# Reading a minibinder interface on PilT

A glutamate on one of the target's helices stands out at this site, because the starting binder both hydrogen-bonds to it and packs against it. The target is the twitching motility protein PilT from Lentisphaerota, possibly just one domain of it, and the binder is a 74-residue miniprotein.

Target sequence: MKSIDTNILVRFLVGDDAAQAEIVRKTFERAERRGDSYFVCTAVVLELIWVLESVYELSGDEIRMSFEKMLQLPVLEFENRDIIAKLVESDRRHILDLPDLLIGLNAKIHGCDTTLTFDKKASGSTLFELLH

Starting binder: GAEERKREFEEVHLEAYVLGLETKDADIKSEAASIAKELREAQKNYSDEEFYKELEILKERLKKAQEKYEKLQN

Computed backbone of the complex, before any changes:
């Protein structure tokens, strides 16, 4: 099984390079016919959120829709699918932005009680704890 | 004002982005991506007058792309 990086997911989602988007579409189609999948690690998920926000100026809703779409693709095997589902289900008015939510959830899955932070707003979530 | 402009940008950008996510047609996907990109450039670089002129052009392009999408679904 091979992994894919952020650029491939951006071409799939945004389609802002028609030639590369077509290559990705065909690659995913062939993989689906063969019953193959591609690994998407949590680091790539975090980078994708940052790229979609900063480069493509997507809203939180557009990013959630992007992940919802990707969850429907059997060719994508996420390192932790439950984290992705929680990102999709999060309310736009949630205390944590999507990168912080991902960071806090990832730490919990690895057995941490909380994640320490200087960010007073983030410490309002039970996933984080303010460092004094 | 600036808040109304931002809300209108976000509304039309969302519609274009969703069209690009849902379509299987390469031409529609390319057009949706182009509309979204041109809208982002207009939001960054245009005066209010220039922005609203461009917004109307992009909304018409989006309407045509959406109609083509709906036709292909049947």
């Amino acid at each position: 099984m091979k992994s894919i990086d952020t650029n491939i997911l951006v071409r799939f989602l945004v389609g802002d390079d028609a030639a590369q988007a077509e290559i990705v579409r065909k690659t995913f189609e062939r993989a689906e016919r063969r019953g193959d999948s591609y690994f998407v690690c949590t680091a790539v998920v975090l980078e994708l959120i940052w790229v979609l926000e900063s480069v493509y100026e997507l809203s939180g809703d557009e990013i959630r829709m992007s992940f919802e779409k990707m969850l429907q693709l059997p060719v994508l095997e996420f390192e932790n699918r439950d984290i992705i589902a929680k990102l999709v289900e999060s309310d736009r008015r949630h205390i944590l932005d999507l990168p912080d939510l991902l960071i806090g959830l990832n730490a919990k899955i690895h057995g941490c009680d909380t994640t320490l932070t200087f960010d007073k707003k983030a410490s309002g979530s039970t996933l984080f704890e303010l460092l004094h | 004002g600036a808040e109304e402009r931002k809300r209108e940008f976000e509304e039309v950008h969302l519609e274009a982005y969703v069209l690009g996510l849902e379509t299987k047609d390469a031409d529609i996907k390319s057009e949706a991506a182009s509309i979204a990109k041109e809208l982002r450039e207009a939001q960054k670089n245009y005066s209010d007058e220039e922005f609203y002129k461009e917004l109307e052009i992009l909304k018409e392009r989006l309407k045509k792309a959406q109609e083509k999408y709906e036709k292909l679904q049947n």

That glutamate is the target's Glu62. The binder's first helix covers it, along with nearby Met65 and Ser66, while the second helix reaches from the target's Phe12 to Tyr56 and Glu57. Each step alters the best design so far, called the current lead, and every swap is made in the binder.

All structures and binding effects described here are computed, and none has been measured.

## The Glu62 patch and the Asp16 loop

Q: What does L14M do in the binder's first helix?

A: The swap is predicted to be beneficial. Leu14 packs against the target's Glu62 and Met65 and makes a backbone hydrogen bond to Glu62. Met14 keeps all of this and also touches Asp61, perhaps because its unbranched, flexible chain reaches farther along the target helix. This design becomes the current lead.

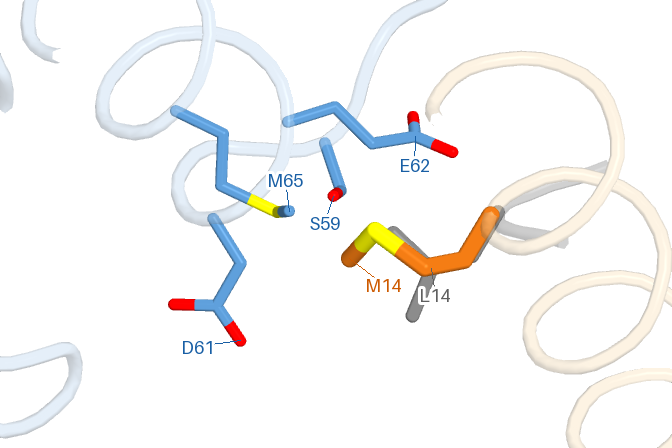
L14M beside the target's Ser59, Asp61, Glu62 and Met65, with the old side chain gray, the new one orange and target residues blue. Dashes in these pictures mark polar contacts in a single prediction; some don't hold up in repeat predictions, and the text doesn't count them.

Q: How do S30F and K44H fare together in the second helix?

A: The pair gives a predicted gain. Ser30 only grazes the target's Ala18, whereas the broad ring of Phe30 rests on Ala18 and Asp16. His44 replaces the salt bridge between Lys44 and the target's Glu57 with a hydrogen bond and packing.

Elsewhere, the binder's Lys29 settles against the target's Phe12 and Val14, and its Ala26 against Glu22, while its Tyr17 leaves Val14. Neither swap can be credited alone, and both are carried forward.

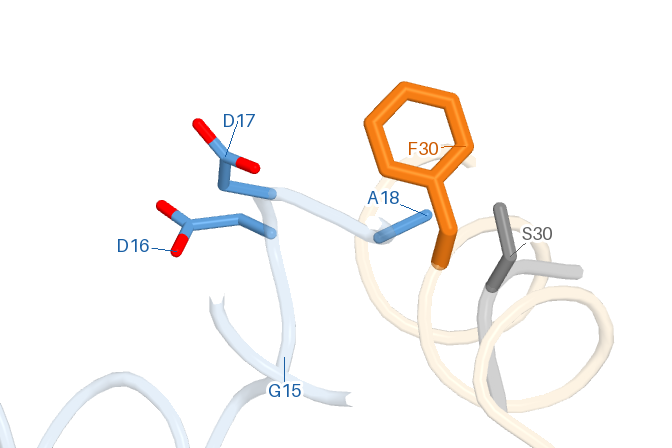
S30F with the target's Gly15, Asp16, Asp17 and Ala18.

## The Phe12 backbone and the neighboring loop

Q: What follows from K29T, near the start of the second helix?

A: A large loss is predicted. Lys29 hydrogen-bonds to the backbone of the target's Phe12 and lies against Phe12, Val14 and Gly15. Thr29 keeps only the Gly15 contact, and the binder's Ala26 parts from the target's Glu22. Threonine is probably too short to reach the backbone, so Lys29 stays.

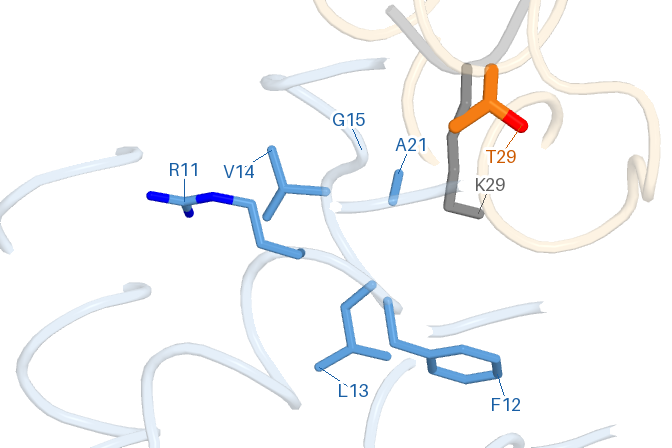
K29T with the target's Arg11 through Gly15 and Ala21.

Q: Does K24I matter, in the loop between the binder's first and second helices?

A: It is predicted to be neutral. Lysine and isoleucine both just brush the target's Arg25, so trading a charge for a hydrophobic side chain seems to have little to act on. The current lead is unchanged.

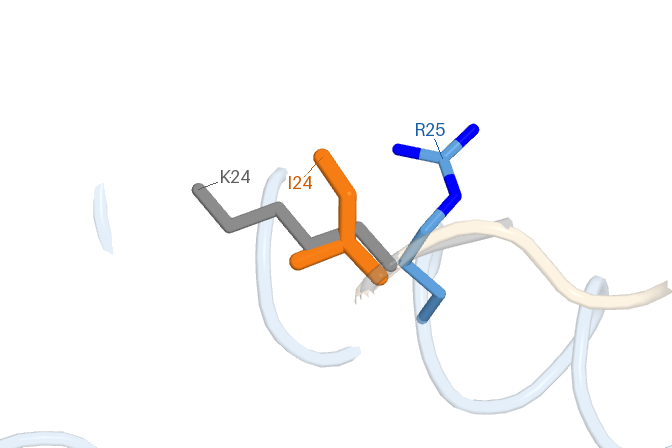
K24I beside the target's Arg25.

Q: What happens with K29R, which keeps the positive charge?

A: The swap is expected to reduce affinity sharply and is set aside. Arg29 still hydrogen-bonds to the target's Phe12 backbone but loses lysine's packing on Phe12, Val14 and Gly15. The binder's Phe30 and Ala33 also leave the target's Asp16, and its Ala26 leaves Glu22. The broad guanidinium group may keep this part of the helix from sitting close.

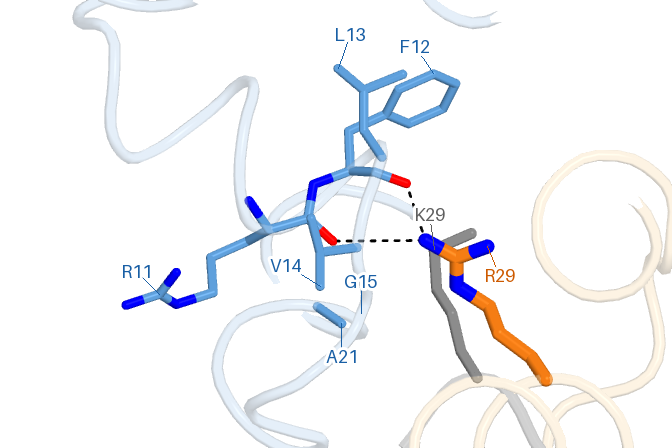
K29R with the target's Arg11 through Gly15 and Ala21.

## Around Tyr56 and Glu57

Q: Farther along the second helix, what is the effect of R40Q?

A: It is predicted to be tolerated, with no clear gain. Arg40 hydrogen-bonds to the backbone of the target's Tyr56 and packs on Tyr56 and Glu57. Gln40 keeps the bond without the packing, while the binder's Ala26 and Lys29 lose touch with the target's Glu22 and Val14, respectively. A positive charge appears unnecessary here, but the current lead keeps Arg40.

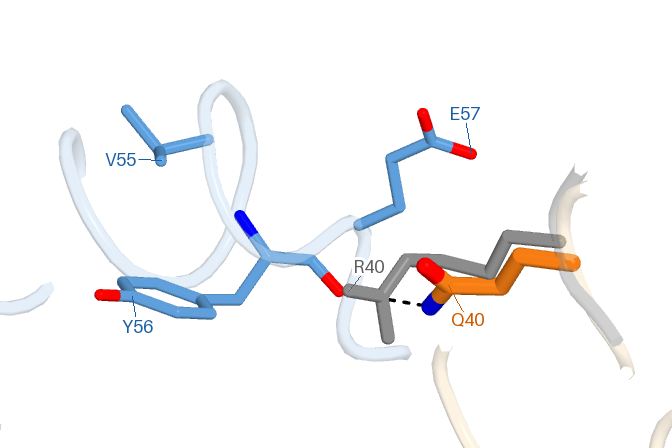
R40Q with the target's Val55, Tyr56 and Glu57.

Q: And R40Y, at the same position?

A: This swap is predicted to be severely damaging and is dropped. Tyr40 gives up arginine's contacts with the target's Tyr56, and instead hydrogen-bonds to and packs on Glu57. The binder's His44, one turn away, loses its own hold on Glu57, and the distant Ala26 contact goes too. The large ring plausibly crowds out its neighbor.

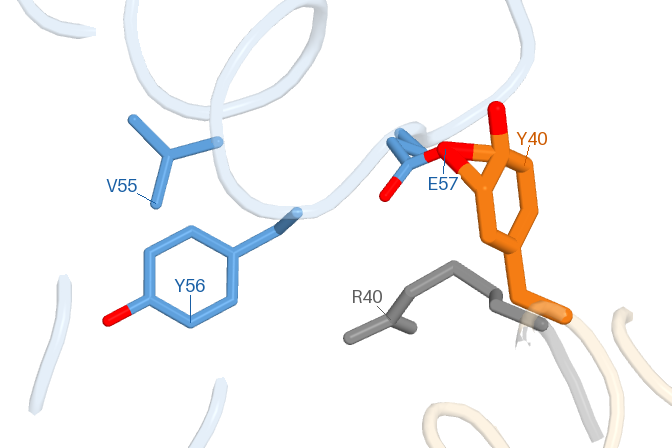
R40Y with the target's Val55, Tyr56 and Glu57.

## Across both binder helices

Q: What comes of combining Y17F in the first helix with K29R in the second?

A: Together they are predicted to be strongly deleterious. Phe17 packs on the target's Leu58 and Glu62 as tyrosine does, but has no hydroxyl to bond with Ser66. Arg29 bonds to the backbone of the target's Arg11 and Phe12, yet retains only the Gly15 part of lysine's packing. The binder's Leu21 and Ala26 also leave the target's Met65 and Glu22, respectively.

K29R alone already gives a large predicted loss, so this step cannot show what Y17F contributes. Neither is kept.

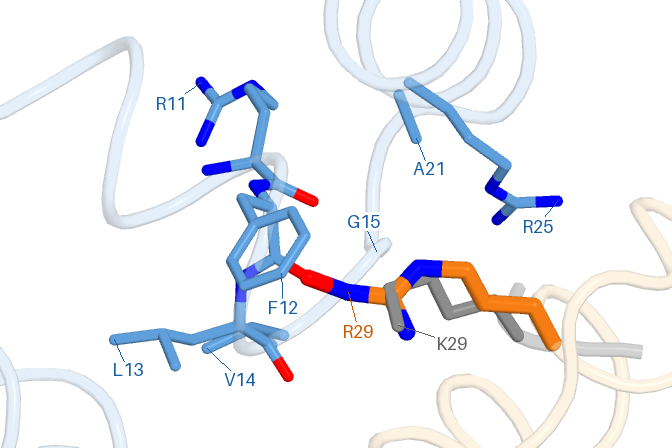
K29R with the target's Arg11 through Gly15, Ala21 and Arg25.

Q: How does K29Q, with an uncharged amide, compare with the current lead?

A: It is expected to enhance affinity. Gln29 no longer packs on the target's Phe12 as lysine does, but it hydrogen-bonds to the backbone of both Phe12 and Leu13 while staying against Val14 and Gly15. The binder's Lys24 also gains a backbone hydrogen bond to the target's Arg25.

Carbonyls at the end of a helix often lack partners, and glutamine seems long enough to reach these and compact enough to fit closely. Gln29 joins the current lead.

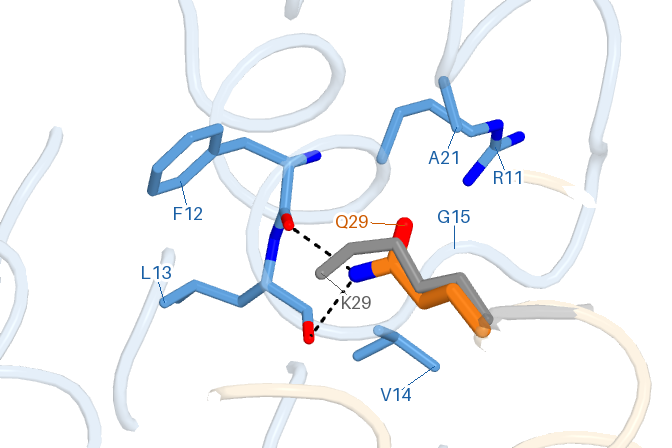
K29Q with the target's Arg11 through Gly15 and Ala21.

Q: What does Q29P do at that position?

A: The result is a steep predicted loss, and Gln29 remains. Proline has no hydrogen-bond donor, so the bonds to the target's Phe12 and Leu13 vanish, and it hardly reaches Val14 or Gly15. The binder's Phe30 also loses a contact with the target's Asp17. As with threonine, a short side chain appears to leave the backbone unpartnered.

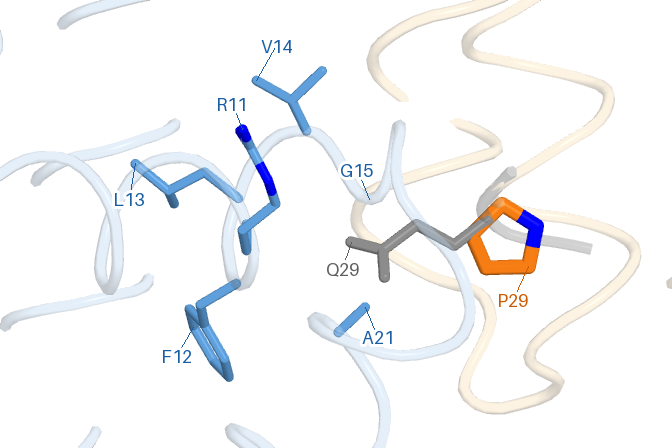
Q29P with the target's Arg11 through Gly15 and Ala21.

Q: Back at position 40, how does R40F fare?

A: It is predicted to be highly damaging and is not adopted. Phe40 packs on the target's Glu57 but loses arginine's bond and packing with Tyr56. The binder's His44 again comes away from Glu57. Tyrosine has the same effect, which points to the bulky ring they share as the likely cause.

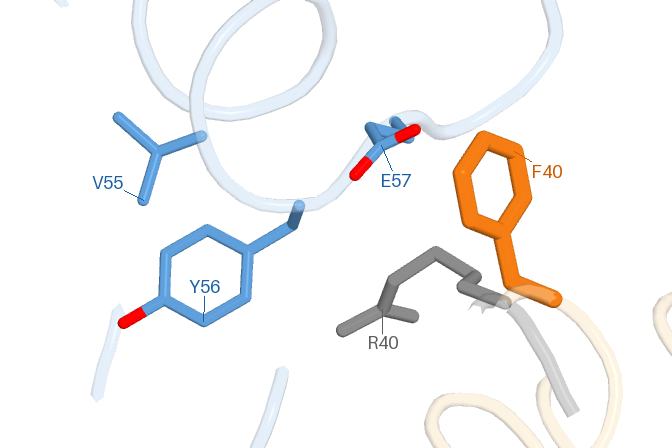
R40F with the target's Val55, Tyr56 and Glu57.

Q: What does Y17F do on its own?

A: It is expected to reduce affinity, though less drastically than the swaps in the two preceding steps. The ring still rests on the target's Leu58 and Glu62, but the hydrogen bond to Ser66 is gone, as is the backbone bond from the binder's Lys24 to the target's Arg25. The hydroxyl therefore appears useful, and Tyr17 stays.

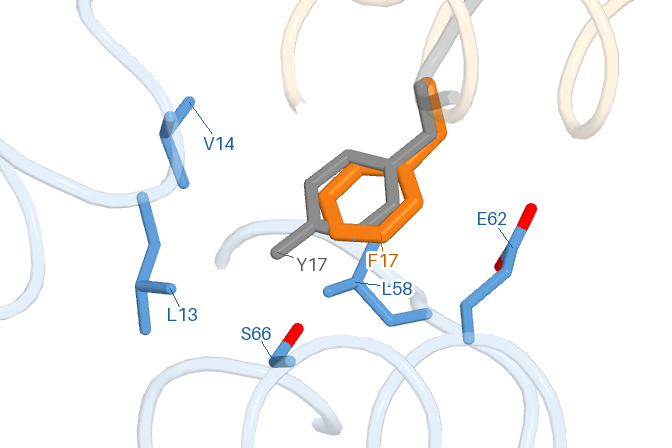
Y17F with the target's Leu13, Val14, Leu58, Glu62 and Ser66.

Q: Next door in the first helix, what about V18L?

A: The prediction is neutral. Valine and leucine both pack on the target's Met65, a natural partner for either, and the extra carbon finds nothing new. The binder's Phe30 slips off the target's Asp17 at no evident cost. The current lead keeps Val18.

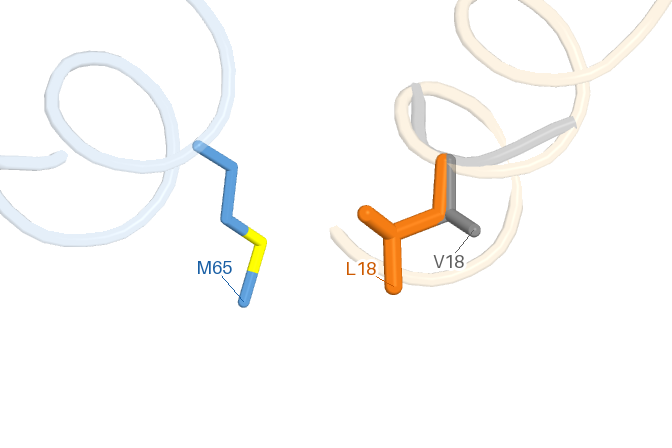
V18L beside the target's Met65.

Q: How does R40H compare with arginine?

A: Histidine is predicted to be tolerated, without displacing the current lead. His40 packs on the target's Glu57 and bonds to its backbone, in place of arginine's contacts with Tyr56. The binder's His44 keeps its grip. This smaller ring apparently leaves room for its neighbor, and either backbone partner seems to serve.

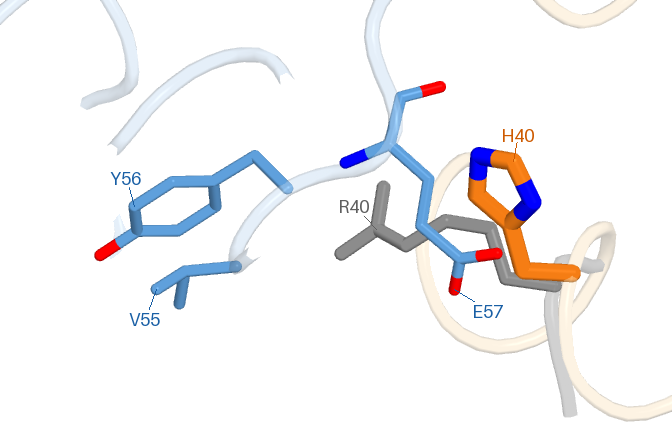
R40H with the target's Val55, Tyr56 and Glu57.

## The surface from Asp16 to Glu62

Q: What is the outcome of H13Y in the first helix?

A: A large loss is predicted, so His13 is retained. Histidine hydrogen-bonds to the target's Glu62, whereas Tyr13 bonds to the Tyr56 backbone and packs on Leu58. The binder's Met14 and Phe30 also lose the target's Asp61 and Asp17, respectively. The new contacts seemingly cannot make up for leaving Glu62 without this partner.

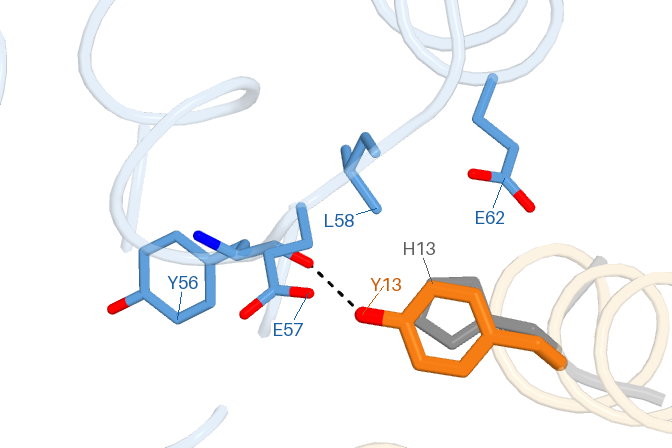
H13Y with the target's Tyr56, Glu57, Leu58 and Glu62.

Q: What does A33E change, partway along the second helix?

A: Its effect is predicted to be neutral, and Ala33 stays. Alanine packs on the target's Asp16, and Glu33 adds contact with Val14. The extra packing may be offset by placing a negative charge near an aspartate, though the contacts alone cannot settle this.

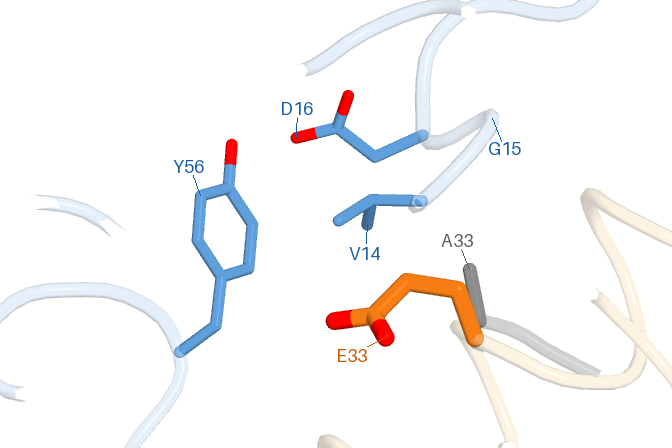
A33E with the target's Val14, Gly15, Asp16 and Tyr56.

Q: What happens with M14H in the first helix?

A: Affinity is expected to stay about the same, and the current lead holds. His14 hydrogen-bonds to and packs on the target's Glu62 but gives up methionine's contacts with Asp61 and Met65. The binder's His13 loses its bond to Glu62, and its Arg40 loses the bond to the Tyr56 backbone. His14 may be taking over the role of His13, with a polar contact compensating for lost packing.

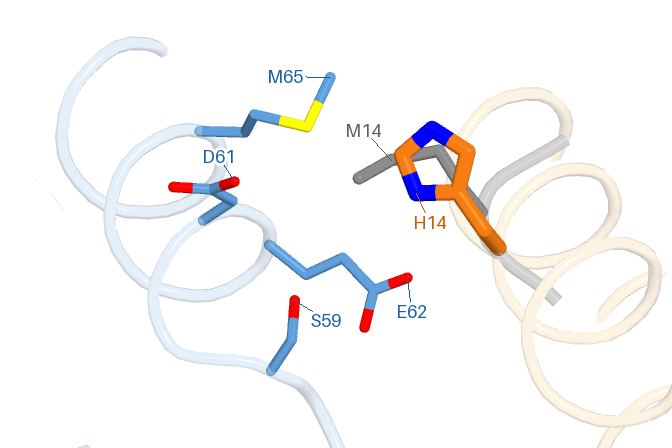
M14H with the target's Ser59, Asp61, Glu62 and Met65.

## What the PilT surface asks of a binder

The best design overall carries L14M, K29Q, S30F and K44H. It is predicted to bind far better than the starting design, and its interface is modelled with confidence.

Final binder: GAEERKREFEEVHMEAYVLGLETKDADIQFEAASIAKELREAQHNYSDEEFYKELEILKERLKKAQEKYEKLQN

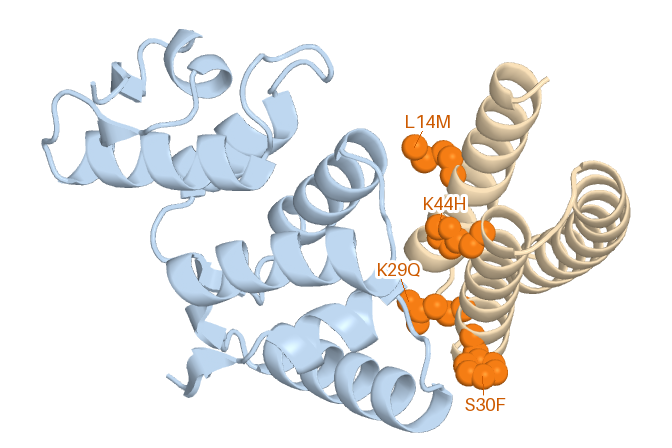
The whole final complex, with the target pale blue, the binder pale orange and side chains that differ from the start shown as orange spheres.

On the first helix, the predictions favor a histidine that can hydrogen-bond to the target's Glu62, and Tyr17 with its hydroxyl on Ser66. Methionine is preferred to leucine at position 14, where histidine does about as well. Valine or leucine at 18 covers the target's Met65, which Leu21 also touches.

On the second helix, they favor glutamine at 29, bonded to the target's Phe12 and Leu13 backbone and lying against Val14 and Gly15. Phe30 on the Asp16 loop and His44 on Glu57 are supported only as a pair. Position 40 accepts arginine, glutamine or histidine, each of which bonds to the target's backbone and leaves His44 in place. The swaps tried at 24 and 33 make little predicted difference.

The choices to avoid, by these predictions, are threonine, proline or arginine at 29, phenylalanine or tyrosine at 40, tyrosine at 13 and phenylalanine at 17. In these models, PilT favors polar side chains that reach its backbone and acidic groups without dislodging their neighbors.